# Designing a minibinder for methylated-DNA-protein-cysteine methyltransferase-like protein

The target is methylated-DNA-protein-cysteine methyltransferase-like protein.

Target sequence: MSESSAPDPRRQALFQALAAIPPGRVVSYGQLAELAGLGRGARWAGWMLGRLPKGSTLPWHRVIAADGRPSLTRDSPSGREQRERLRAEGVMLHEDRVDMRRYRWNPAEGVE

Starting binder sequence: SLREYLRGRLRRLEREGPKDDPKFRRMARRVRRALDDPETSDEKAFKLAVKLQVIARAVRRRRQ

Structure prediction before any mutation:
């Protein structure tokens, strides 16, 4: 009897949530997990984002810490890219923090 | 599959959510119809499930 791997629907749900974040908006890792229906899965969400293949078109740069600080250090190539892409989308950083009140995505905005 | 995951998510939201709220009930029916319709994309069904969760949270906030 052979066993086959089943697709991991939690990974699929996380990628759907990630793809849904509009440009110019950000979410926290905890919010990303909640959008995916994973509850308190912030650490798992962060782990999955670190395993995205190079060249991924998913908007990983839009996911940051809840306090507005990008978790990737600005001394790293990925951290510099994250800040660059956020800035290109009109997301302002002040003292290396995003104003989460202004830029956090509110999925309720389109709900009647 | 993602579709079956979303069905489980809907069941949890229905069990734990504000079953007596008419907006919640209407959105839950929309999500169920989308999940039962093979022509509805997984992306569309996912977005409807997100909207249902948003409604559930808004109702909970009002009741606090």
């Amino acid at each position: 009897m052979s066993e086959s791997s089943a697709p991991d629907p939690r990974r699929q749900a996380l990628f759907q949530a990630l793809a849904a974040i509009p440009p110019g908006r950000v979410v926290s890792y905890g919010q990303l997990a909640e959008l995916a229906g994973l509850g308190r899965g912030a650490r798992w969400a962060g782990w999955m984002l670190g395993r995205l293949p190079k060249g991924s078109t998913l908007p990983w740069h839009r996911v940051i810490a809840a306090d507005g600080r990008p978790s990737l250090t600005r001394d790293s190539p990925s951290g510099r890219e994250q800040r660059e892409r956020l800035r290109a989308e009109g997301v302002m950083l002040h003292e290396d923090r995003v104003d989460m009140r202004r830029y956090r995505w509110n999925p309720a905005e389109g709900v009647e | 599959s993602l579709r079956e995951y979303l069905r489980g998510r809907l069941r949890r939201l229905e069990r734990e959510g504000p079953k007596d709220d008419p907006k919640f009930r209407r959105m839950a029916r929309r999500v169920r119809r989308a999940l039962d319709d093979p022509e509805t994309s997984d992306e569309k069904a996912f977005k409807l499930a997100v909207k249902l969760q948003v409604i559930a949270r808004a109702v909970r906030r009002r009741r606090q």

All structures and binding outcomes here are computed predictions, not experimental measurements.

## Trial 1: Alanine in place of Val50, threonine in place of Val54

Problem: How does the starting binder fare with these less hydrophobic residues in helix 3?

Solution: It ranks worse. Both valines lie against target Pro107, and Val54 also meets target Ala108. Weaker nonpolar packing may be responsible, but the variant cannot be placed reliably, and neither change can be blamed alone.

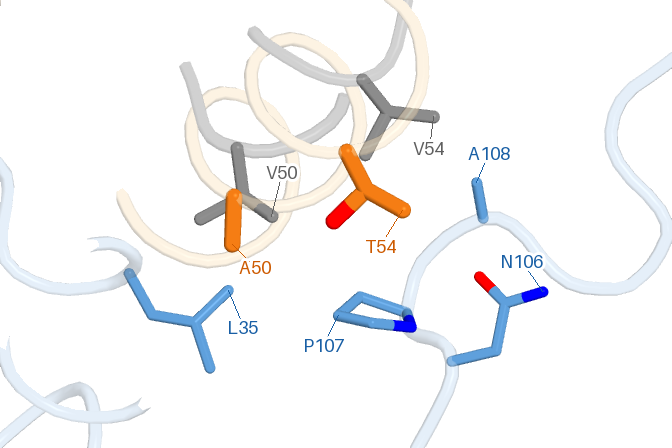
Alanine in place of Val50 and threonine in place of Val54, with old side chains gray, new ones orange, and target residues, including Pro107 and Ala108, blue. In every panel, a dashed line is a polar contact in that particular model; a bond that most other predictions lack is treated as absent in the text.

## Trial 2: Phenylalanine in place of Arg9

Problem: What happens when this charged residue in helix 1 becomes aromatic?

Solution: Predicted affinity is far lower. Arg9 hydrogen-bonds to the backbone of target Leu35 and rests against target Gly37. A phenyl ring cannot supply that bond, a plausible cost, although the new binding geometry is uncertain.

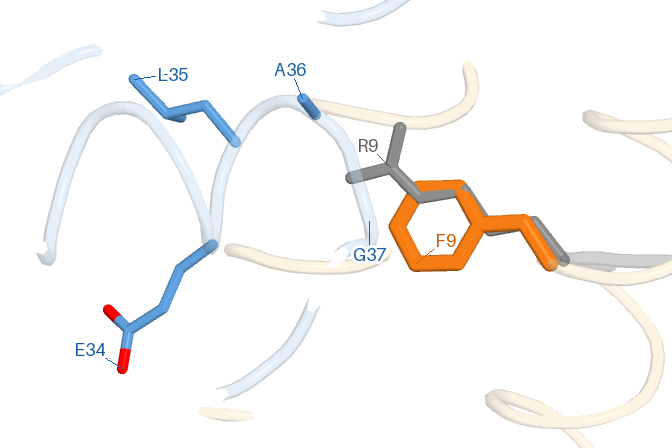
Phenylalanine in place of Arg9, near target Leu35 and Gly37.

## Trial 3: Valine in place of Arg9, aspartate in place of Val54

Problem: What comes of a short, branched residue in helix 1 and an acid in helix 3?

Solution: The design ranks far worse, and its position on the target is unclear. Valine cannot reproduce arginine's bond to target Leu35, while aspartate would bring charge to the nonpolar target residues Pro107 and Ala108. Either could hurt.

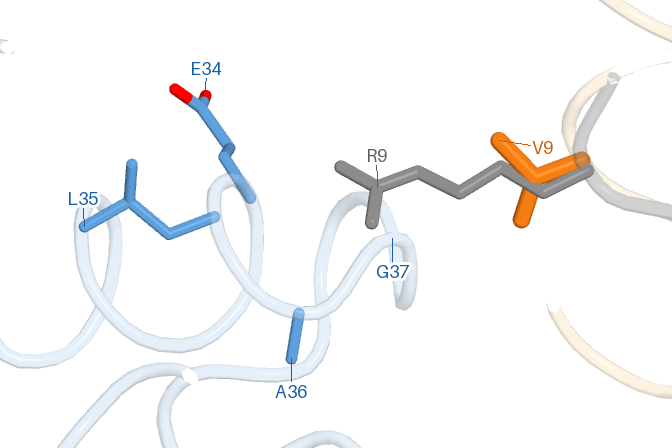
Valine in place of Arg9, overlaid on the earlier design's pose beside target Leu35 and Gly37.

## Trial 4: Leucine in place of Arg9

Problem: Does a medium-sized aliphatic side chain suit this position?

Solution: The variant is a poorer predicted binder, with no dependable placement. Leucine favors helices, but its side chain has no hydrogen-bond donor for the backbone of target Leu35, which may matter more here.

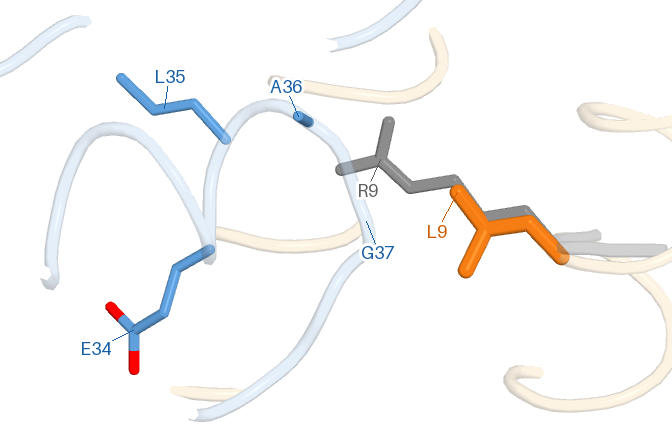
Leucine in place of Arg9, near target Leu35 and Gly37.

## Trial 5: Arginine in place of Gln53

Problem: What does a positive charge do at this point in helix 3?

Solution: By the model, the design is less likely to bind. Gln53 hydrogen-bonds to the backbone of target Glu34. Arginine could in principle pair with that acid's side chain, but the structure is too uncertain to show this or explain the result.

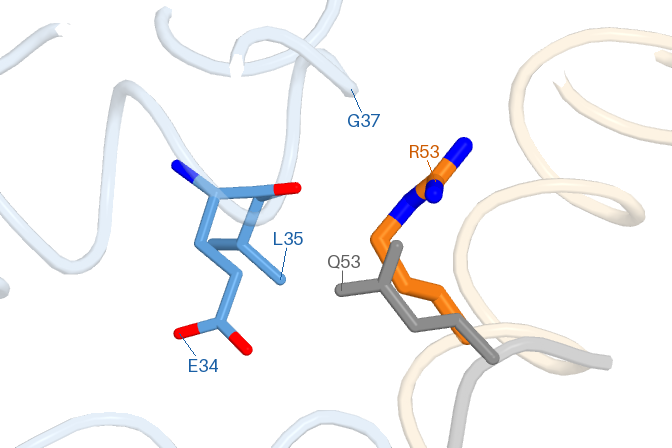
Arginine in place of Gln53, near target Glu34 and Leu35.

## Trial 6: Methionine in place of Arg9

Problem: Can a long, flexible, uncharged side chain stand in for arginine?

Solution: Predicted affinity is lower, so the starting design remains the running best. The new contacts are unresolved. Like phenylalanine, valine and leucine, methionine cannot donate arginine's bond to target Leu35, suggesting that nonpolar bulk is insufficient here.

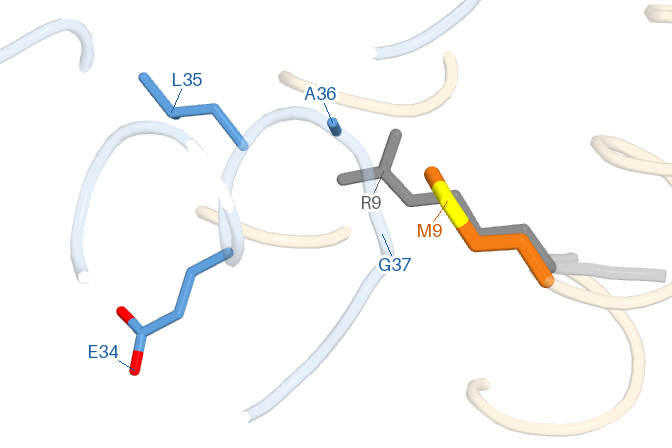
Methionine in place of Arg9, near target Leu35 and Gly37.

## Trial 7: Tyrosine in place of Gln53, threonine in place of Val54

Problem: How do neighboring hydroxyl-bearing residues in helix 3 affect the design?

Solution: It ranks far better and becomes the running best, carrying both changes forward. Where glutamine bonds to the backbone of target Glu34, tyrosine hydrogen-bonds to that residue and also nestles against target Glu34, Leu35, Leu38 and Gly39. Threonine keeps valine's contacts with target Pro107 and Ala108.

In helix 1, binder Arg9 trades its bond to target Leu35 for packing against target Leu38, and binder Arg12 meets target Arg40 despite their like charges. The ring's broad contact is a likely source of the gain, though this trial does not separate the changes.

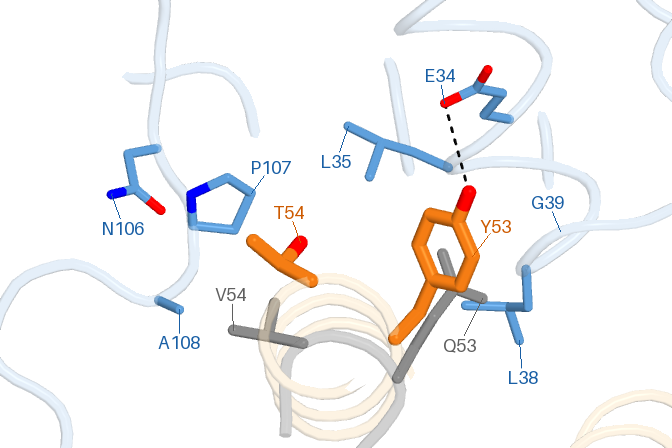
Tyrosine in place of Gln53 and threonine in place of Val54, with target Glu34, Leu35, Leu38 and Pro107.

## Trial 8: Alanine in place of both Lys51 and Tyr53

Problem: What follows when these helix 3 side chains shrink to methyl groups?

Solution: Predicted affinity is far lower. Ala51 still touches target Val111 but lacks lysine's bond to the backbone of target Pro107. Ala53 keeps none of tyrosine's bonding or packing around target Glu34 and Leu38. Both losses may contribute.

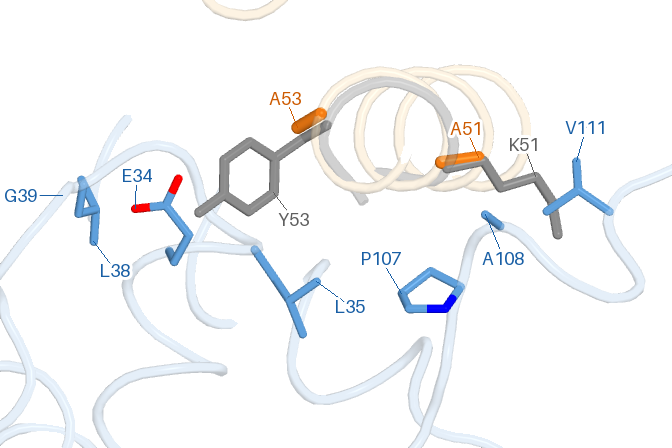
Alanine in place of Lys51 and Tyr53, with target Glu34, Leu38, Pro107 and Val111.

## Trial 9: Valine in place of Ala49

Problem: What does a little more bulk do here in helix 3?

Solution: It yields a far poorer predicted binder. Alanine sits against target Leu38, whereas valine makes no lasting target contact, and binder Arg9 loses that leucine too. A branched side chain may disturb a close fit.

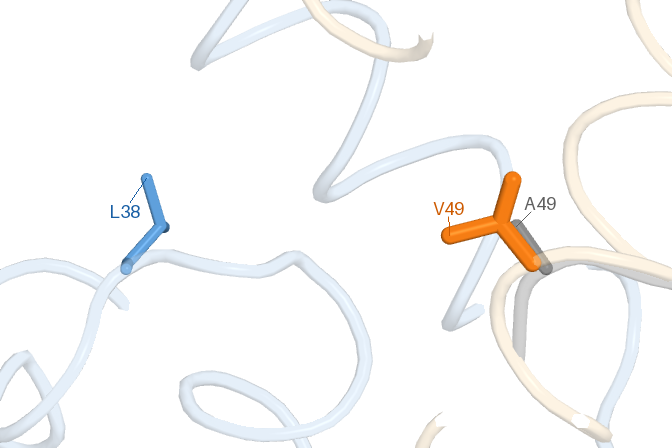
Valine in place of Ala49, with target Leu38.

## Trial 10: Phenylalanine in place of Lys23, leucine in place of Phe46

Problem: What if helix 2 gains a ring while helix 3 gives one up?

Solution: The design ranks far worse. Lys23 bonds to the backbone of target Val111 and touches target Glu112, while Phe46 covers target Ala13, Gln16 and Ala17. Losing the amine or the broad ring could explain this, but no trustworthy structure emerges.

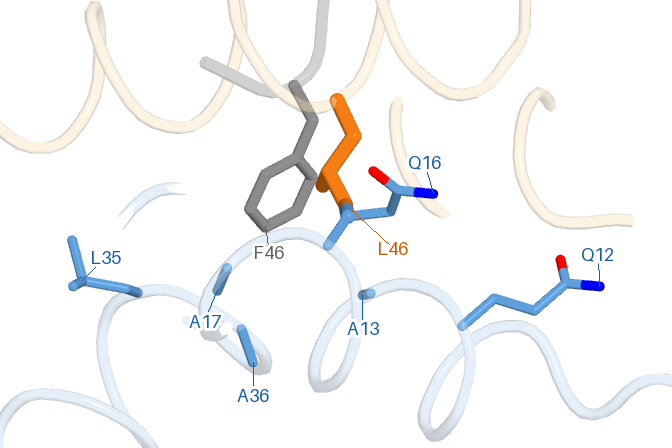
Leucine in place of Phe46, near target Ala13, Gln16 and Ala17.

## Trial 11: Threonine in place of Leu2

Problem: Does a smaller, polar residue suit the start of helix 1?

Solution: The model makes binding far less likely. Leucine packs against target Gln12 and Ala13, and its backbone bonds to that glutamine. Threonine also bonds to target Gln12 but loses the packing, suggesting that hydrophobic coverage matters here.

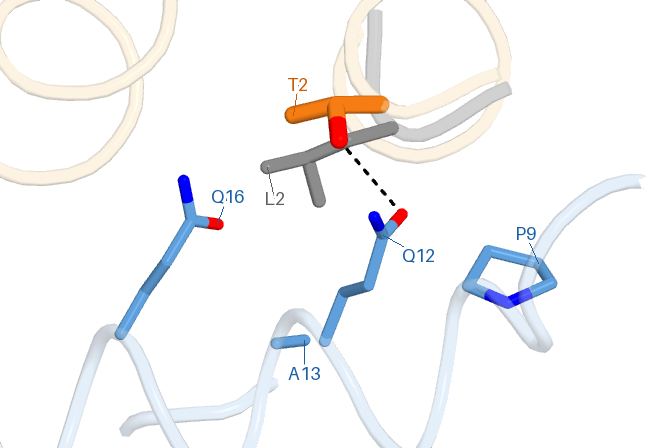
Threonine in place of Leu2, near target Gln12 and Ala13.

## Trial 12: Aspartate in place of Phe46, isoleucine in place of Lys51

Problem: How does the binder respond when helix 3 gains an acid and sheds a base?

Solution: Its predicted affinity is far lower, and its placement is uncertain. Aspartate would set a charge where the ring covers target Ala13 and Ala17. Isoleucine cannot form lysine's bond to the backbone of target Pro107. Either may be costly.

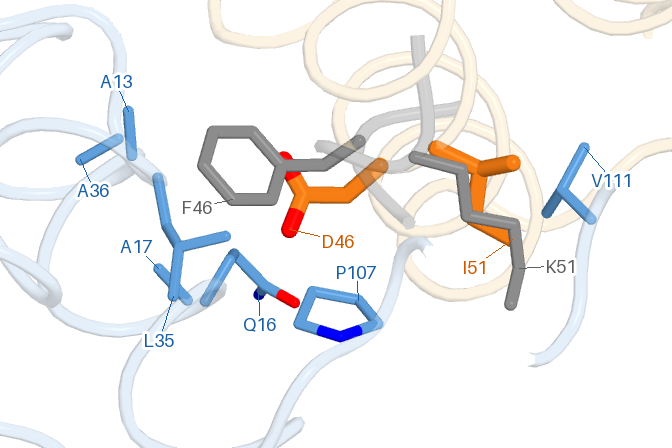
Aspartate in place of Phe46 and isoleucine in place of Lys51, with target Ala13, Ala17, Pro107 and Val111.

## Trial 13: Tyrosine in place of Thr54

Problem: What does another tyrosine do next to binder Tyr53?

Solution: The design ranks worse. Tyrosine retains threonine's contacts with target Pro107 and Ala108, reaches target Leu35 and hydrogen-bonds to target Gln31. These local gains do not explain the outcome. The cost may lie in helix 1, where binder Arg9 leaves target Leu38 and binder Arg12 leaves target Arg40.

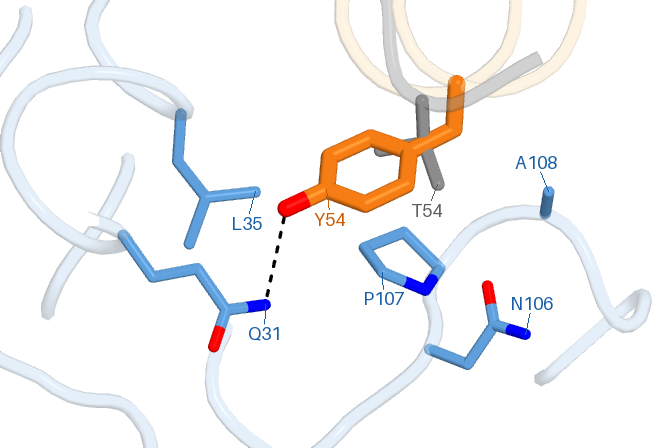
Tyrosine in place of Thr54, with target Gln31, Leu35, Pro107 and Ala108.

## Trial 14: Histidine in place of Tyr5, arginine in place of Glu43

Problem: What results from a smaller ring in helix 1 and a charge reversal in helix 3?

Solution: This is a far poorer predicted binder. Histidine keeps tyrosine's contact with target Ala13 and its bond to the backbone of target Ala36, but loses target Pro9 and Arg10. Binder residue 43 only grazes the target in either form. Reduced packing may matter, though a charge effect remains possible.

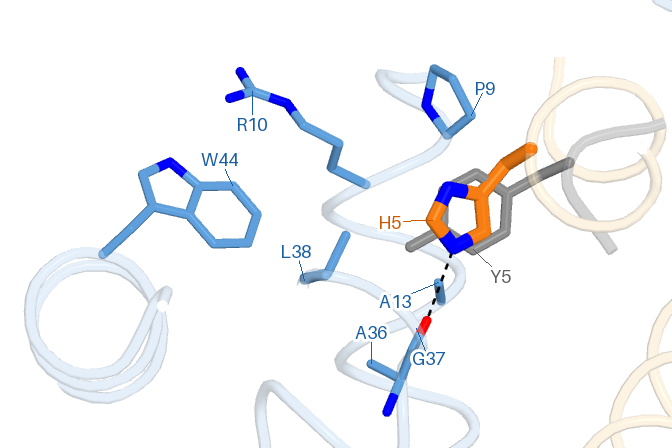
Histidine in place of Tyr5, with target Pro9, Arg10, Ala13 and Ala36.

## Trial 15: Histidine in place of both Tyr5 and Arg9

Problem: How do imidazole rings fare on successive turns of helix 1?

Solution: Predicted affinity is far lower. His5 preserves the bond to target Ala36 but none of tyrosine's packing. His9 touches target Gly37 instead of target Leu38 and Arg40. Binder Leu2 also loses target Gln12, so the helix may sit less snugly.

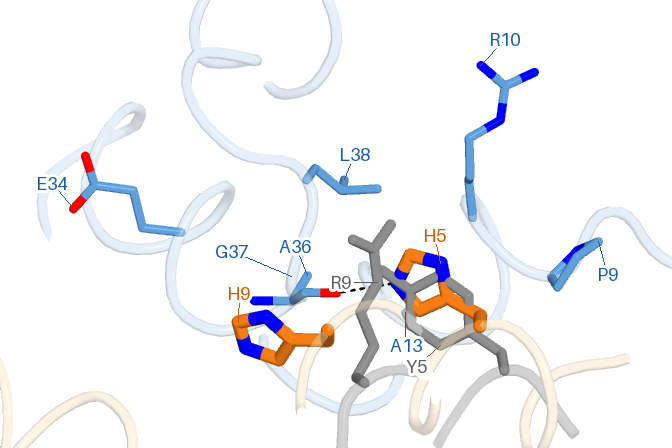
Histidine in place of Tyr5 and Arg9, with target Pro9, Ala36, Gly37 and Leu38.

## Trial 16: Glutamine in place of Ala58

Problem: What does a longer, polar side chain do late in helix 3?

Solution: The variant is a better predicted binder and becomes the running best. Alanine has no persistent target contact, whereas glutamine hydrogen-bonds to target Asn106. Its amide appears to extend the interface without disturbing existing contacts.

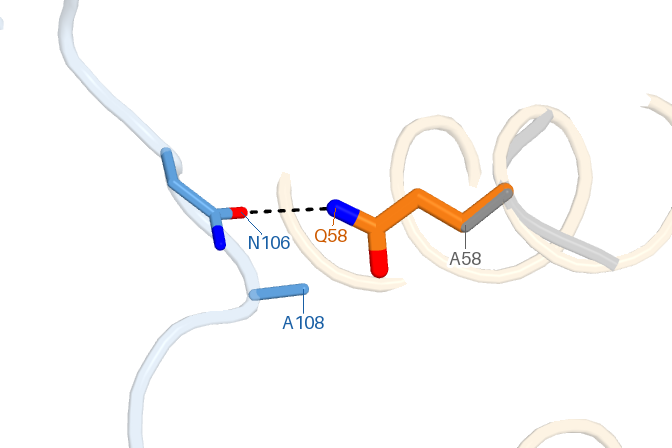
Glutamine in place of Ala58, with target Asn106 and Ala108.

## Trial 17: Histidine in place of Tyr5

Problem: How does this helix 1 change fare on its own?

Solution: It ranks worse than the running best. The bond to the backbone of target Ala36 survives, but packing against target Pro9 and Ala13 disappears, and binder Arg9 shifts away from target Leu38 and Arg40. Tyrosine's larger ring therefore seems to contribute beyond its hydrogen bond.

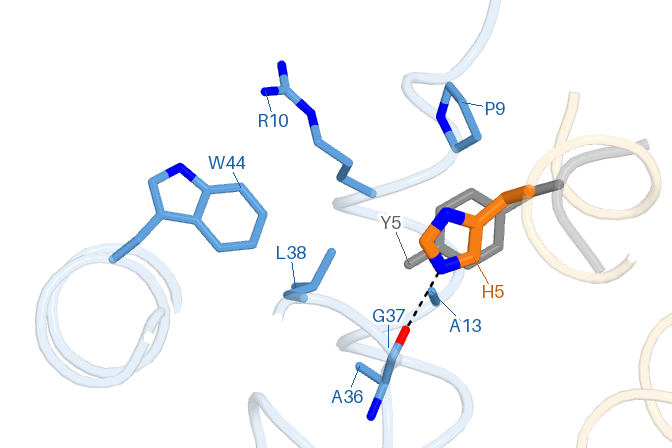
Histidine in place of Tyr5, with target Pro9, Ala13 and Ala36.

## Trial 18: Phenylalanine in place of Arg9, alanine in place of Lys51

Problem: What happens when these basic residues in helices 1 and 3 become nonpolar?

Solution: By the model, the design is far less likely to bind. Phenylalanine keeps target Leu38 but loses target Arg40, and any relief of charge repulsion seems insufficient. Alanine keeps target Val111 but loses the bond to target Pro107. Binder Lys23 also lets go of target Val111 and Glu112. Each change's share is unknown.

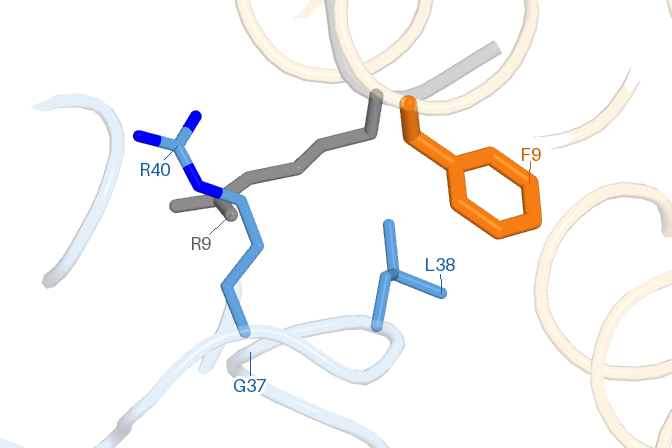
Phenylalanine in place of Arg9, with target Gly37, Leu38 and Arg40.

## The final design

The overall best comes from trial 16 and ranks far better than the start. It carries tyrosine in place of Gln53, threonine in place of Val54 and glutamine in place of Ala58, and its interface is predicted with confidence.

Final binder sequence: SLREYLRGRLRRLEREGPKDDPKFRRMARRVRRALDDPETSDEKAFKLAVKLYTIARQVRRRRQ

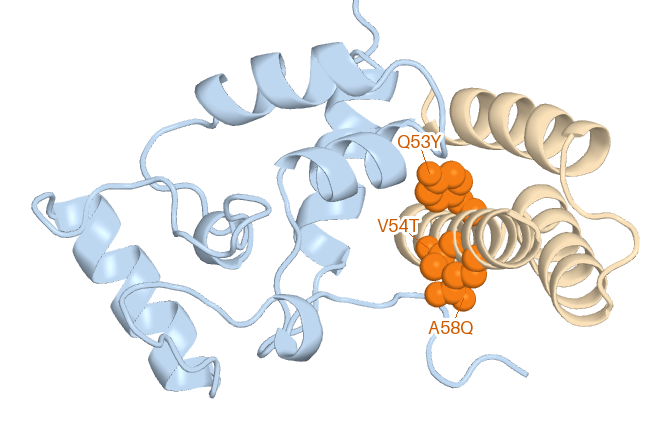
The final complex, with the target pale blue, the binder pale orange and side chains that differ from the start as orange spheres.

## What this target wants from a binder

On binder helix 3, the predictions favor Tyr53 spread over target Glu34, Leu35, Leu38 and Gly39, together with a compact Thr54 against target Pro107 and Ala108. They also favor a small Ala49 beside target Leu38 and the amide of Gln58 reaching target Asn106. Binder Phe46 supplies aromatic packing, and binder Lys23 and Lys51 supply bonds to the target backbone, though these three are tested only in paired changes.

On binder helix 1, the predictions favor hydrophobic Leu2 and aromatic Tyr5 around target Ala13, and Arg9 over every replacement tried.

They argue against nonpolar residues at binder position 9, extra bulk at 49 or 54, arginine at 53, and smaller side chains that keep a hydrogen bond while giving up packing.